Shaping a minibinder for a Desulfuromonadia coiled coil

The target is a coiled coil domain-containing protein from Desulfuromonadia, or possibly one domain of it. The site lies along its helices, where hydrophobic side chains sit among many charged ones.

Target sequence: MDRKEAYREKLDAQLKELKAKIDQLENRVSSLSADAKAELVKDIHDLRKRKMIVREKWNELQKAGGEAWDAMREGVEKATAELKESLEKVISRFK

The starting minibinder, 87 residues long: GEEEIKKMSAEELIDYINSPEMQEALNNGPDTPESQARFLKYRKYAKIILALLRIKLEEHKGDPELNARLQEALMNHDYGYTPPPPQ

Predicted structure:
């Protein structure tokens, strides 16, 4: 397995973990007050949009080669870090 | 609802997850109680559809054209799905 494959497996594991945490937030919505529910639903909607951006960049990275691969990898990492940061803020508000 | 989705073929599941109805419910800002309820309802349906697409992917691994369509739908909608690496 080459360097690009090892990185791909690492990112895949991170995305699966983030997806599971977002799904857990969705499961908590029904137990919330109306005001808290409205806030969490908006947060989930935003997190899903960030997830789509990461997925799109991930798909482009899989097609990239040569010098473009490192630049696209950097974009995927930035988008993933932003998703993770946003998710952690939402989780802390609803713990 | 859920019972109808469970009866859908692989092609029907692909069409539904990509449908304008699904995309509008999931992508529009959930600014009202009605739109919030619609978002949550269709998010639940999407999760069921994605789980079924993974099952259909295994069932149709002998059909390369349909399998490719199933993989594409999963890649577009399910972050927990990783396609095989390209050659």
């Amino acid at each position: 397995m080459d360097r690009k494959e090892a990185y791909r497996e690492k990112l895949d594991a991170q995305l699966k973990e983030l997806k599971a945490k977002i799904d857990q937030l969705e499961n908590r919505v029904s137990s919330l007050s109306a005001d808290a529910k409205a806030e969490l639903v908006k947060d989930i909607h935003d997190l899903r949009k960030r997830k789509m951006i990461v997925r799109e960049k991930w798909n482009e990275l899989q097609k990239a080669g040569g010098e473009a691969w490192d630049a696209m990898r950097e974009g995927v990492e930035k988008a993933t870090a932003e998703l993770k940061e946003s998710l952690e803020k939402v989780i802390s508000r609803f713990k | 609802g859920e019972e109808e989705i469970k009866k859908m073929s692989a092609e029907e599941l692909i069409d539904y997850i990509n449908s304008p109805e699904m995309q509008e419910a999931l992508n529009n800002g959930p600014d009202t109680p009605e739109s919030q309820a619609r978002f949550l309802k269709y998010r639940k349906y999407a999760k069921i559809i994605l789980a079924l697409l993974r099952i259909k992917l295994e069932e149709h691994k002998g059909d390369p054209e349909l399998n490719a369509r199933l993989q594409e739908a999963l890649m577009n909608h399910d972050y927990g799905y990783t396609p095989p690496p390209p050659q």

Every structure and binding outcome here comes from computation, and none has been measured. Each step is compared with the incumbent, the best design so far. Substitutions are always in the binder, and target residues are marked as such.

Step 1. Can the D78L+P84Y variant out-bind the starting design? Prediction: No, it falls short. Both positions are in loops: D78 makes a backbone hydrogen bond with target R55, while P84 has no consistent partner. The variant cannot be placed reliably on the target, and the loss cannot be assigned to either substitution alone.

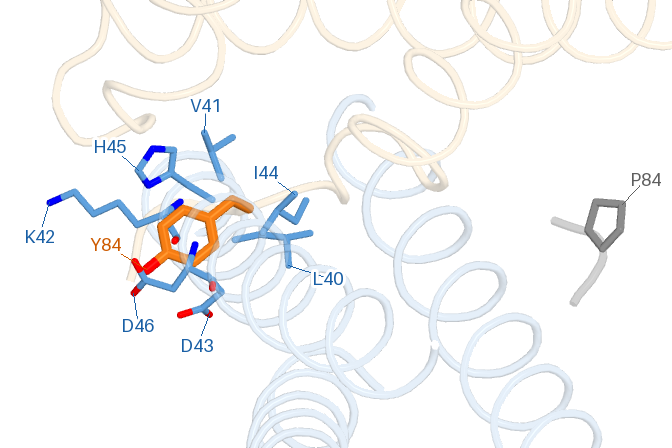
P84Y is overlaid on the earlier design's pose near target V41, K42 and H45, with the old side chain gray, the new one orange and target residues blue. Throughout, dashed lines are the polar contacts of just the one model drawn; the discussion ignores those that don't recur across predictions.

Step 2. Does F39Y make the binder hold the target better? Prediction: No, it binds worse. F39, in helix 4, nestles against target V41, I44, H45 and R48. Tyrosine leaves the binding mode uncertain, perhaps because its hydroxyl is costly to bury in this partly hydrophobic patch.

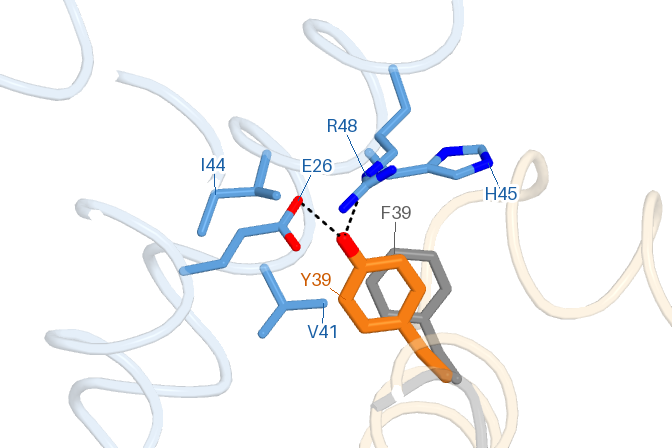
F39Y is shown with target V41, I44, H45 and R48.

Step 3. Is it fair to say that D78T outperforms the incumbent? Prediction: No, it underperforms. With threonine in this loop, there is no dependable complex in which to find the old backbone bond to target R55. A branched side chain may disturb the loop's shape.

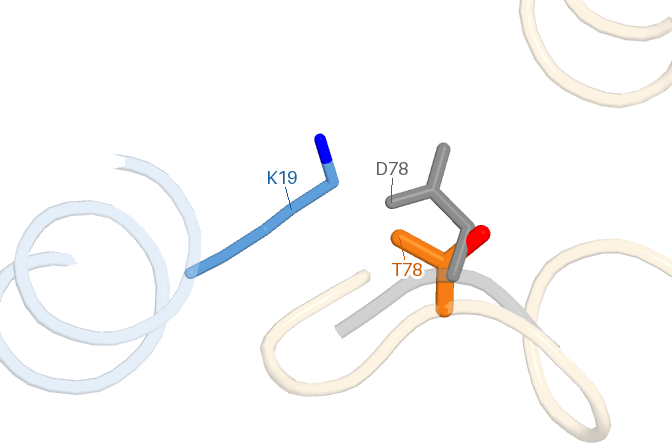
D78T is overlaid on the earlier pose beside target K19.

Step 4. If we introduce D78S, should we expect improvement? Prediction: No, expect a decline. Serine is small and unbranched, yet it too leaves the docking unresolved, so branching cannot be the whole explanation. Aspartate's charge or hydrogen bonding may help arrange the backbone that meets target R55.

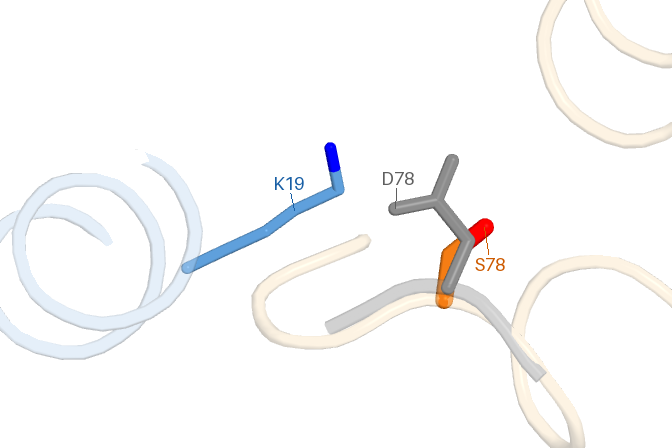
D78S is overlaid on the earlier pose beside target K19.

Step 5. Can Y79W out-bind the incumbent? Prediction: No, it ties. Loop residue Y79 rests against target K19, K51 and R55, with a backbone hydrogen bond to the last. Tryptophan keeps that packing and reaches target L15, L18 and L83, but loses the bond. The changes may offset each other, and tyrosine stays.

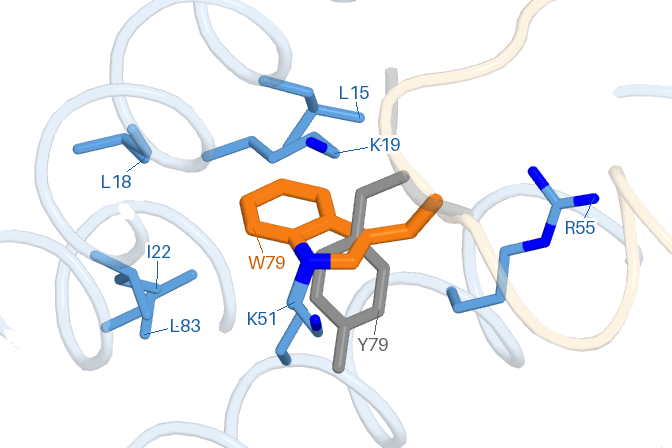
Y79W is shown among target L15, L18, K19, K51, R55 and L83.

Step 6. Does G80Q improve binding? Prediction: No, it binds worse. Loop residue G80 only grazes target K16, K19 and R55, and the glutamine variant finds no convincing placement. Glycine can adopt backbone angles that other residues resist, which may matter here.

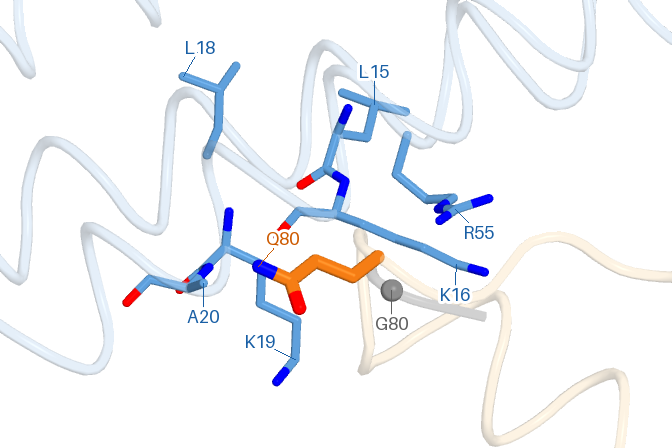
G80Q is overlaid on the earlier pose near target K16, K19 and R55.

Step 7. Is it true that G80W outperforms the incumbent? Prediction: No, it underperforms. Glycine's light contact again gives way to an uncertain complex. Since both a polar and an aromatic replacement lose, the loop probably needs glycine's flexibility or small size.

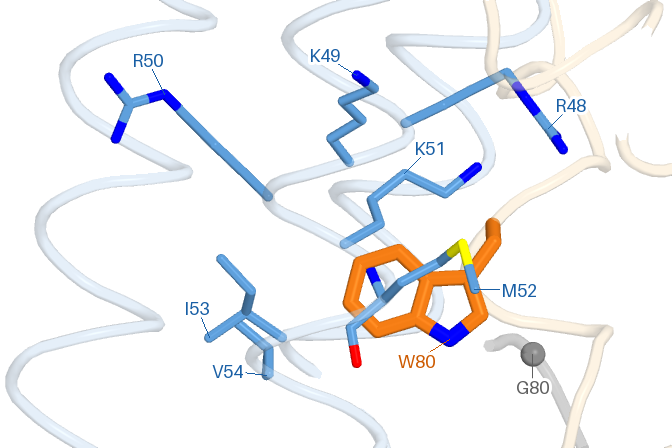
G80W is overlaid on the earlier pose near target R48, K51 and M52.

Step 8. Should we expect Y81T to improve the binder? Prediction: No, expect a decline. Y81 makes another of the loop's backbone hydrogen bonds with target R55, while the threonine variant has no clear docking position. The ring may support the loop's shape, though the contacts do not establish that.

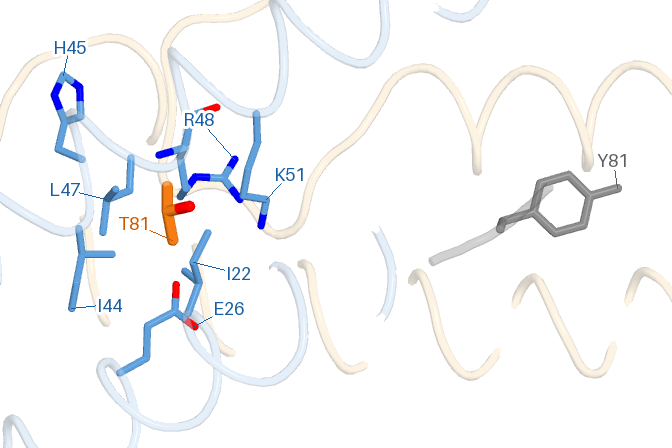
Y81T is overlaid on the earlier pose near target E26, R48 and K51.

Step 9. Can Y79L out-bind the incumbent? Prediction: Yes, it can. Leucine keeps the packing against target K19 and K51 and the backbone bond to target R55, and trades packing on that arginine for target L15. Tryptophan also reaches this leucine, so the advantage may lie in doing so with a compact side chain that the loop accommodates more easily. Y79L is carried forward.

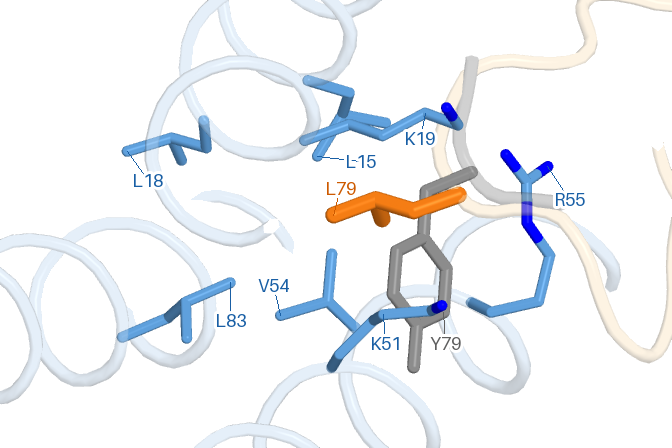
Y79L is shown among target L15, K19, K51, V54 and R55.

Step 10. Does N28L make the binder hold on better? Prediction: No, binding stays about the same. This loop position bonds to target H45 through the backbone with either side chain, which may explain the tie. A new contact between binder P83 and target Q62 brings no evident benefit, and N28 stays.

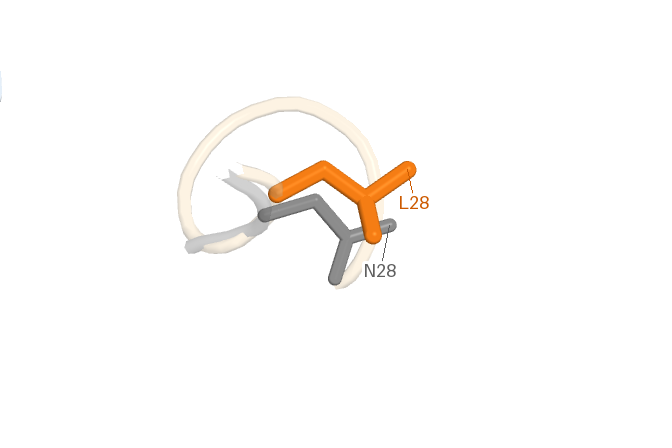
N28L is shown with no target residue close enough to draw.

Step 11. Is it fair to say that R43D outperforms the incumbent? Prediction: Yes, by a wide margin. In helix 4, R43 packs against target E26 and forms a salt bridge with it, but also lies near the positive target residues R48 and K51. Aspartate gives up the bridge and puts a negative charge near target E26, while binder L40 loses touch with target V29.

Those losses make the result surprising. A plausible reading is that removing a long, positive side chain from beside the target's own positive charges outweighs them. R43D joins Y79L in the incumbent.

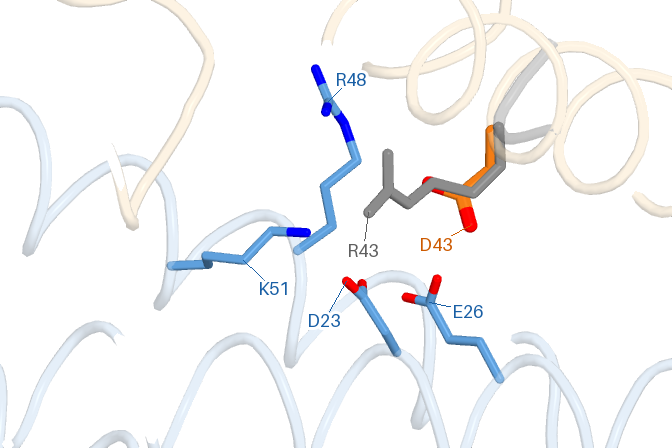
R43D is shown with target D23, E26, R48 and K51.

Step 12. If we introduce N27Y+D78A, should we expect improvement? Prediction: No, expect a steep decline. N27, in helix 3, makes a backbone bond with target H45, as loop residue D78 does with target R55. The variant has no trustworthy pose. The earlier losses at position 78 make D78A a suspect, but this step does not separate the two.

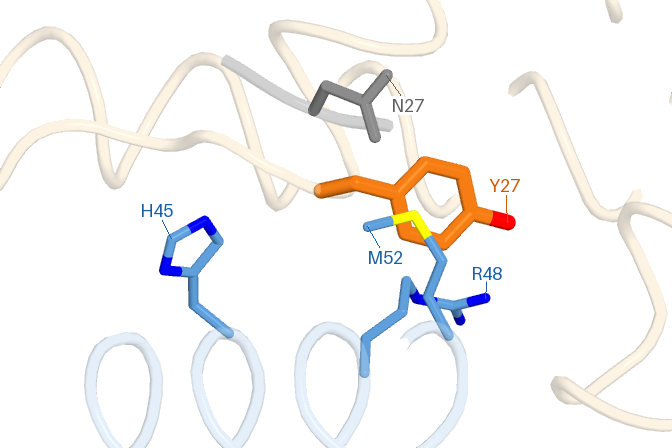
N27Y is shown with target H45, R48 and M52.

Step 13. Can L26G out-bind the incumbent? Prediction: No, it falls far short. L26, in helix 3, leans on target R48 and makes a backbone bond with target H45. Glycine bonds to both through the backbone but loses the packing. That loss, perhaps together with glycine's tendency to loosen helices, could account for the drop.

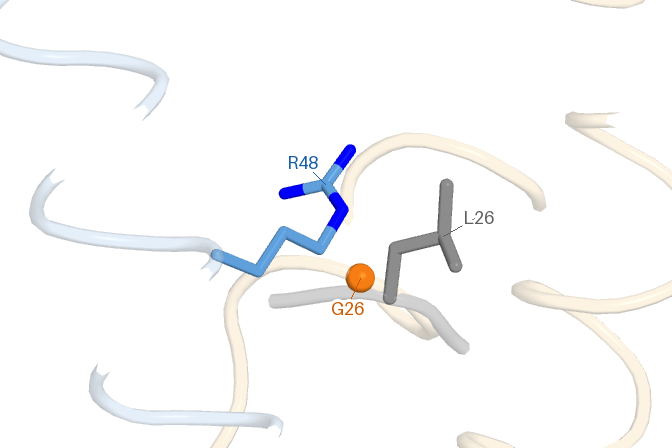
L26G is shown beside target R48.

Step 14. Does D43R+H77N improve binding? Prediction: No, it binds far worse. Arginine forms salt bridges with target D23 and E26, and binder L40 regains target V29. But the arginine also presses against the like-charged target R48, binder L26 loses its contacts with target H45 and R48, and binder M75 loses a backbone bond to target N59.

Position 77, in helix 5, merely shifts from brushing target M52 to brushing target K51. Step 11 points to arginine as the likelier cause, though H77N may contribute.

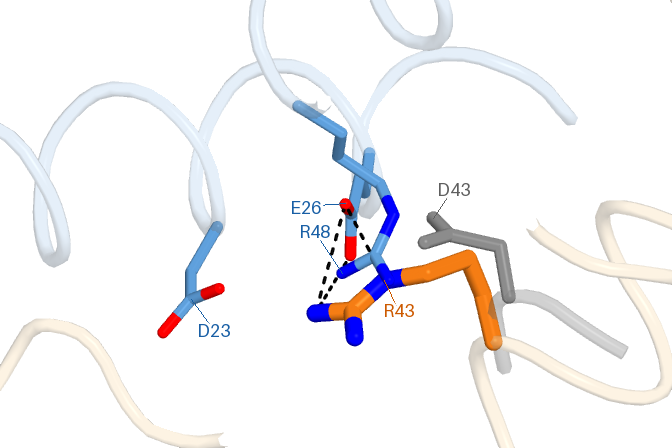
D43R is shown with target D23, E26 and R48.

Step 15. Is it true that G29P+D43N outperforms the incumbent? Prediction: Yes, it does. Neutral asparagine replaces the like-charge pairing with target E26 with a hydrogen bond. Binder L40 recovers its packing on target V29, and binder K47 gains a salt bridge to target D23. Loop position 29 only skims target H45 before and after, although proline may stiffen the loop. Neither substitution is tested alone, and both are carried forward.

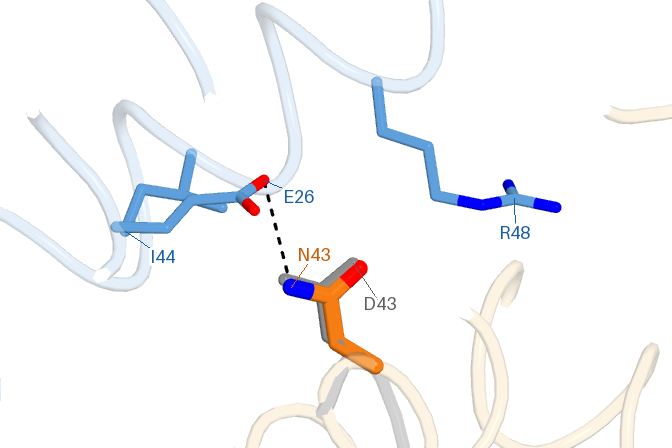
D43N is shown with target E26, I44 and R48.

Step 16. Should we expect N27Y on its own to improve the binder? Prediction: No, expect no meaningful change. Tyrosine keeps the backbone bond to target H45 and swaps a hydrogen bond with target R48 for packing against target R48, K49 and M52. That arginine also gains a hydrogen bond from binder N43 and loses contact with binder F39. The exchanges appear to balance, and N27 stays. The tie adds to the suspicion of D78A in step 12, although the incumbent has since changed.

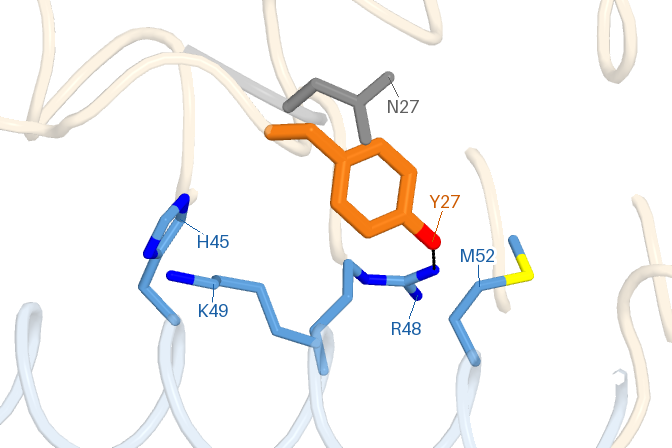
N27Y is shown with target H45, R48, K49 and M52.

The best design overall is the incumbent from step 15. It carries G29P+R43N+Y79L relative to the start, is predicted to bind far better, and has a confidently modelled interface.

Final sequence: GEEEIKKMSAEELIDYINSPEMQEALNNPPDTPESQARFLKYNKYAKIILALLRIKLEEHKGDPELNARLQEALMNHDLGYTPPPPQ

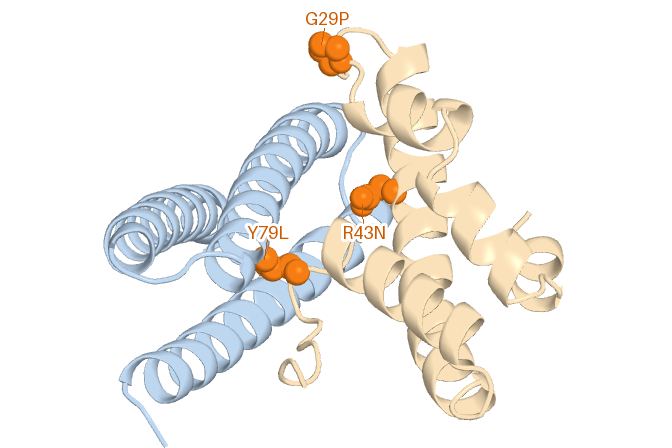
The whole final complex is shown with the target pale blue, the binder pale orange and the side chains that differ from the start as orange spheres.

So what does this target want from a binder? Around target V41, H45 and R48, the predictions favor hydrophobic packing from binder L26 and F39, supported by P30, Q36 and L40. Binder positions 26 to 28 make backbone bonds to target H45, and 27 and 28 tolerate the larger side chains tried. Near target E26, the favored design has a neutral hydrogen bonder at binder position 43 and leaves the salt bridges to binder K47.

Around target L15 and R55, the predictions favor a compact hydrophobic leucine at binder position 79, with D78, G80 and Y81 preserved beside it and backbone bonds from binder M75. They argue against replacing those neighbors of L79, adding a hydroxyl to F39, cutting L26 back to glycine, or putting arginine at 43, where a tempting salt bridge comes with positive target residues close by.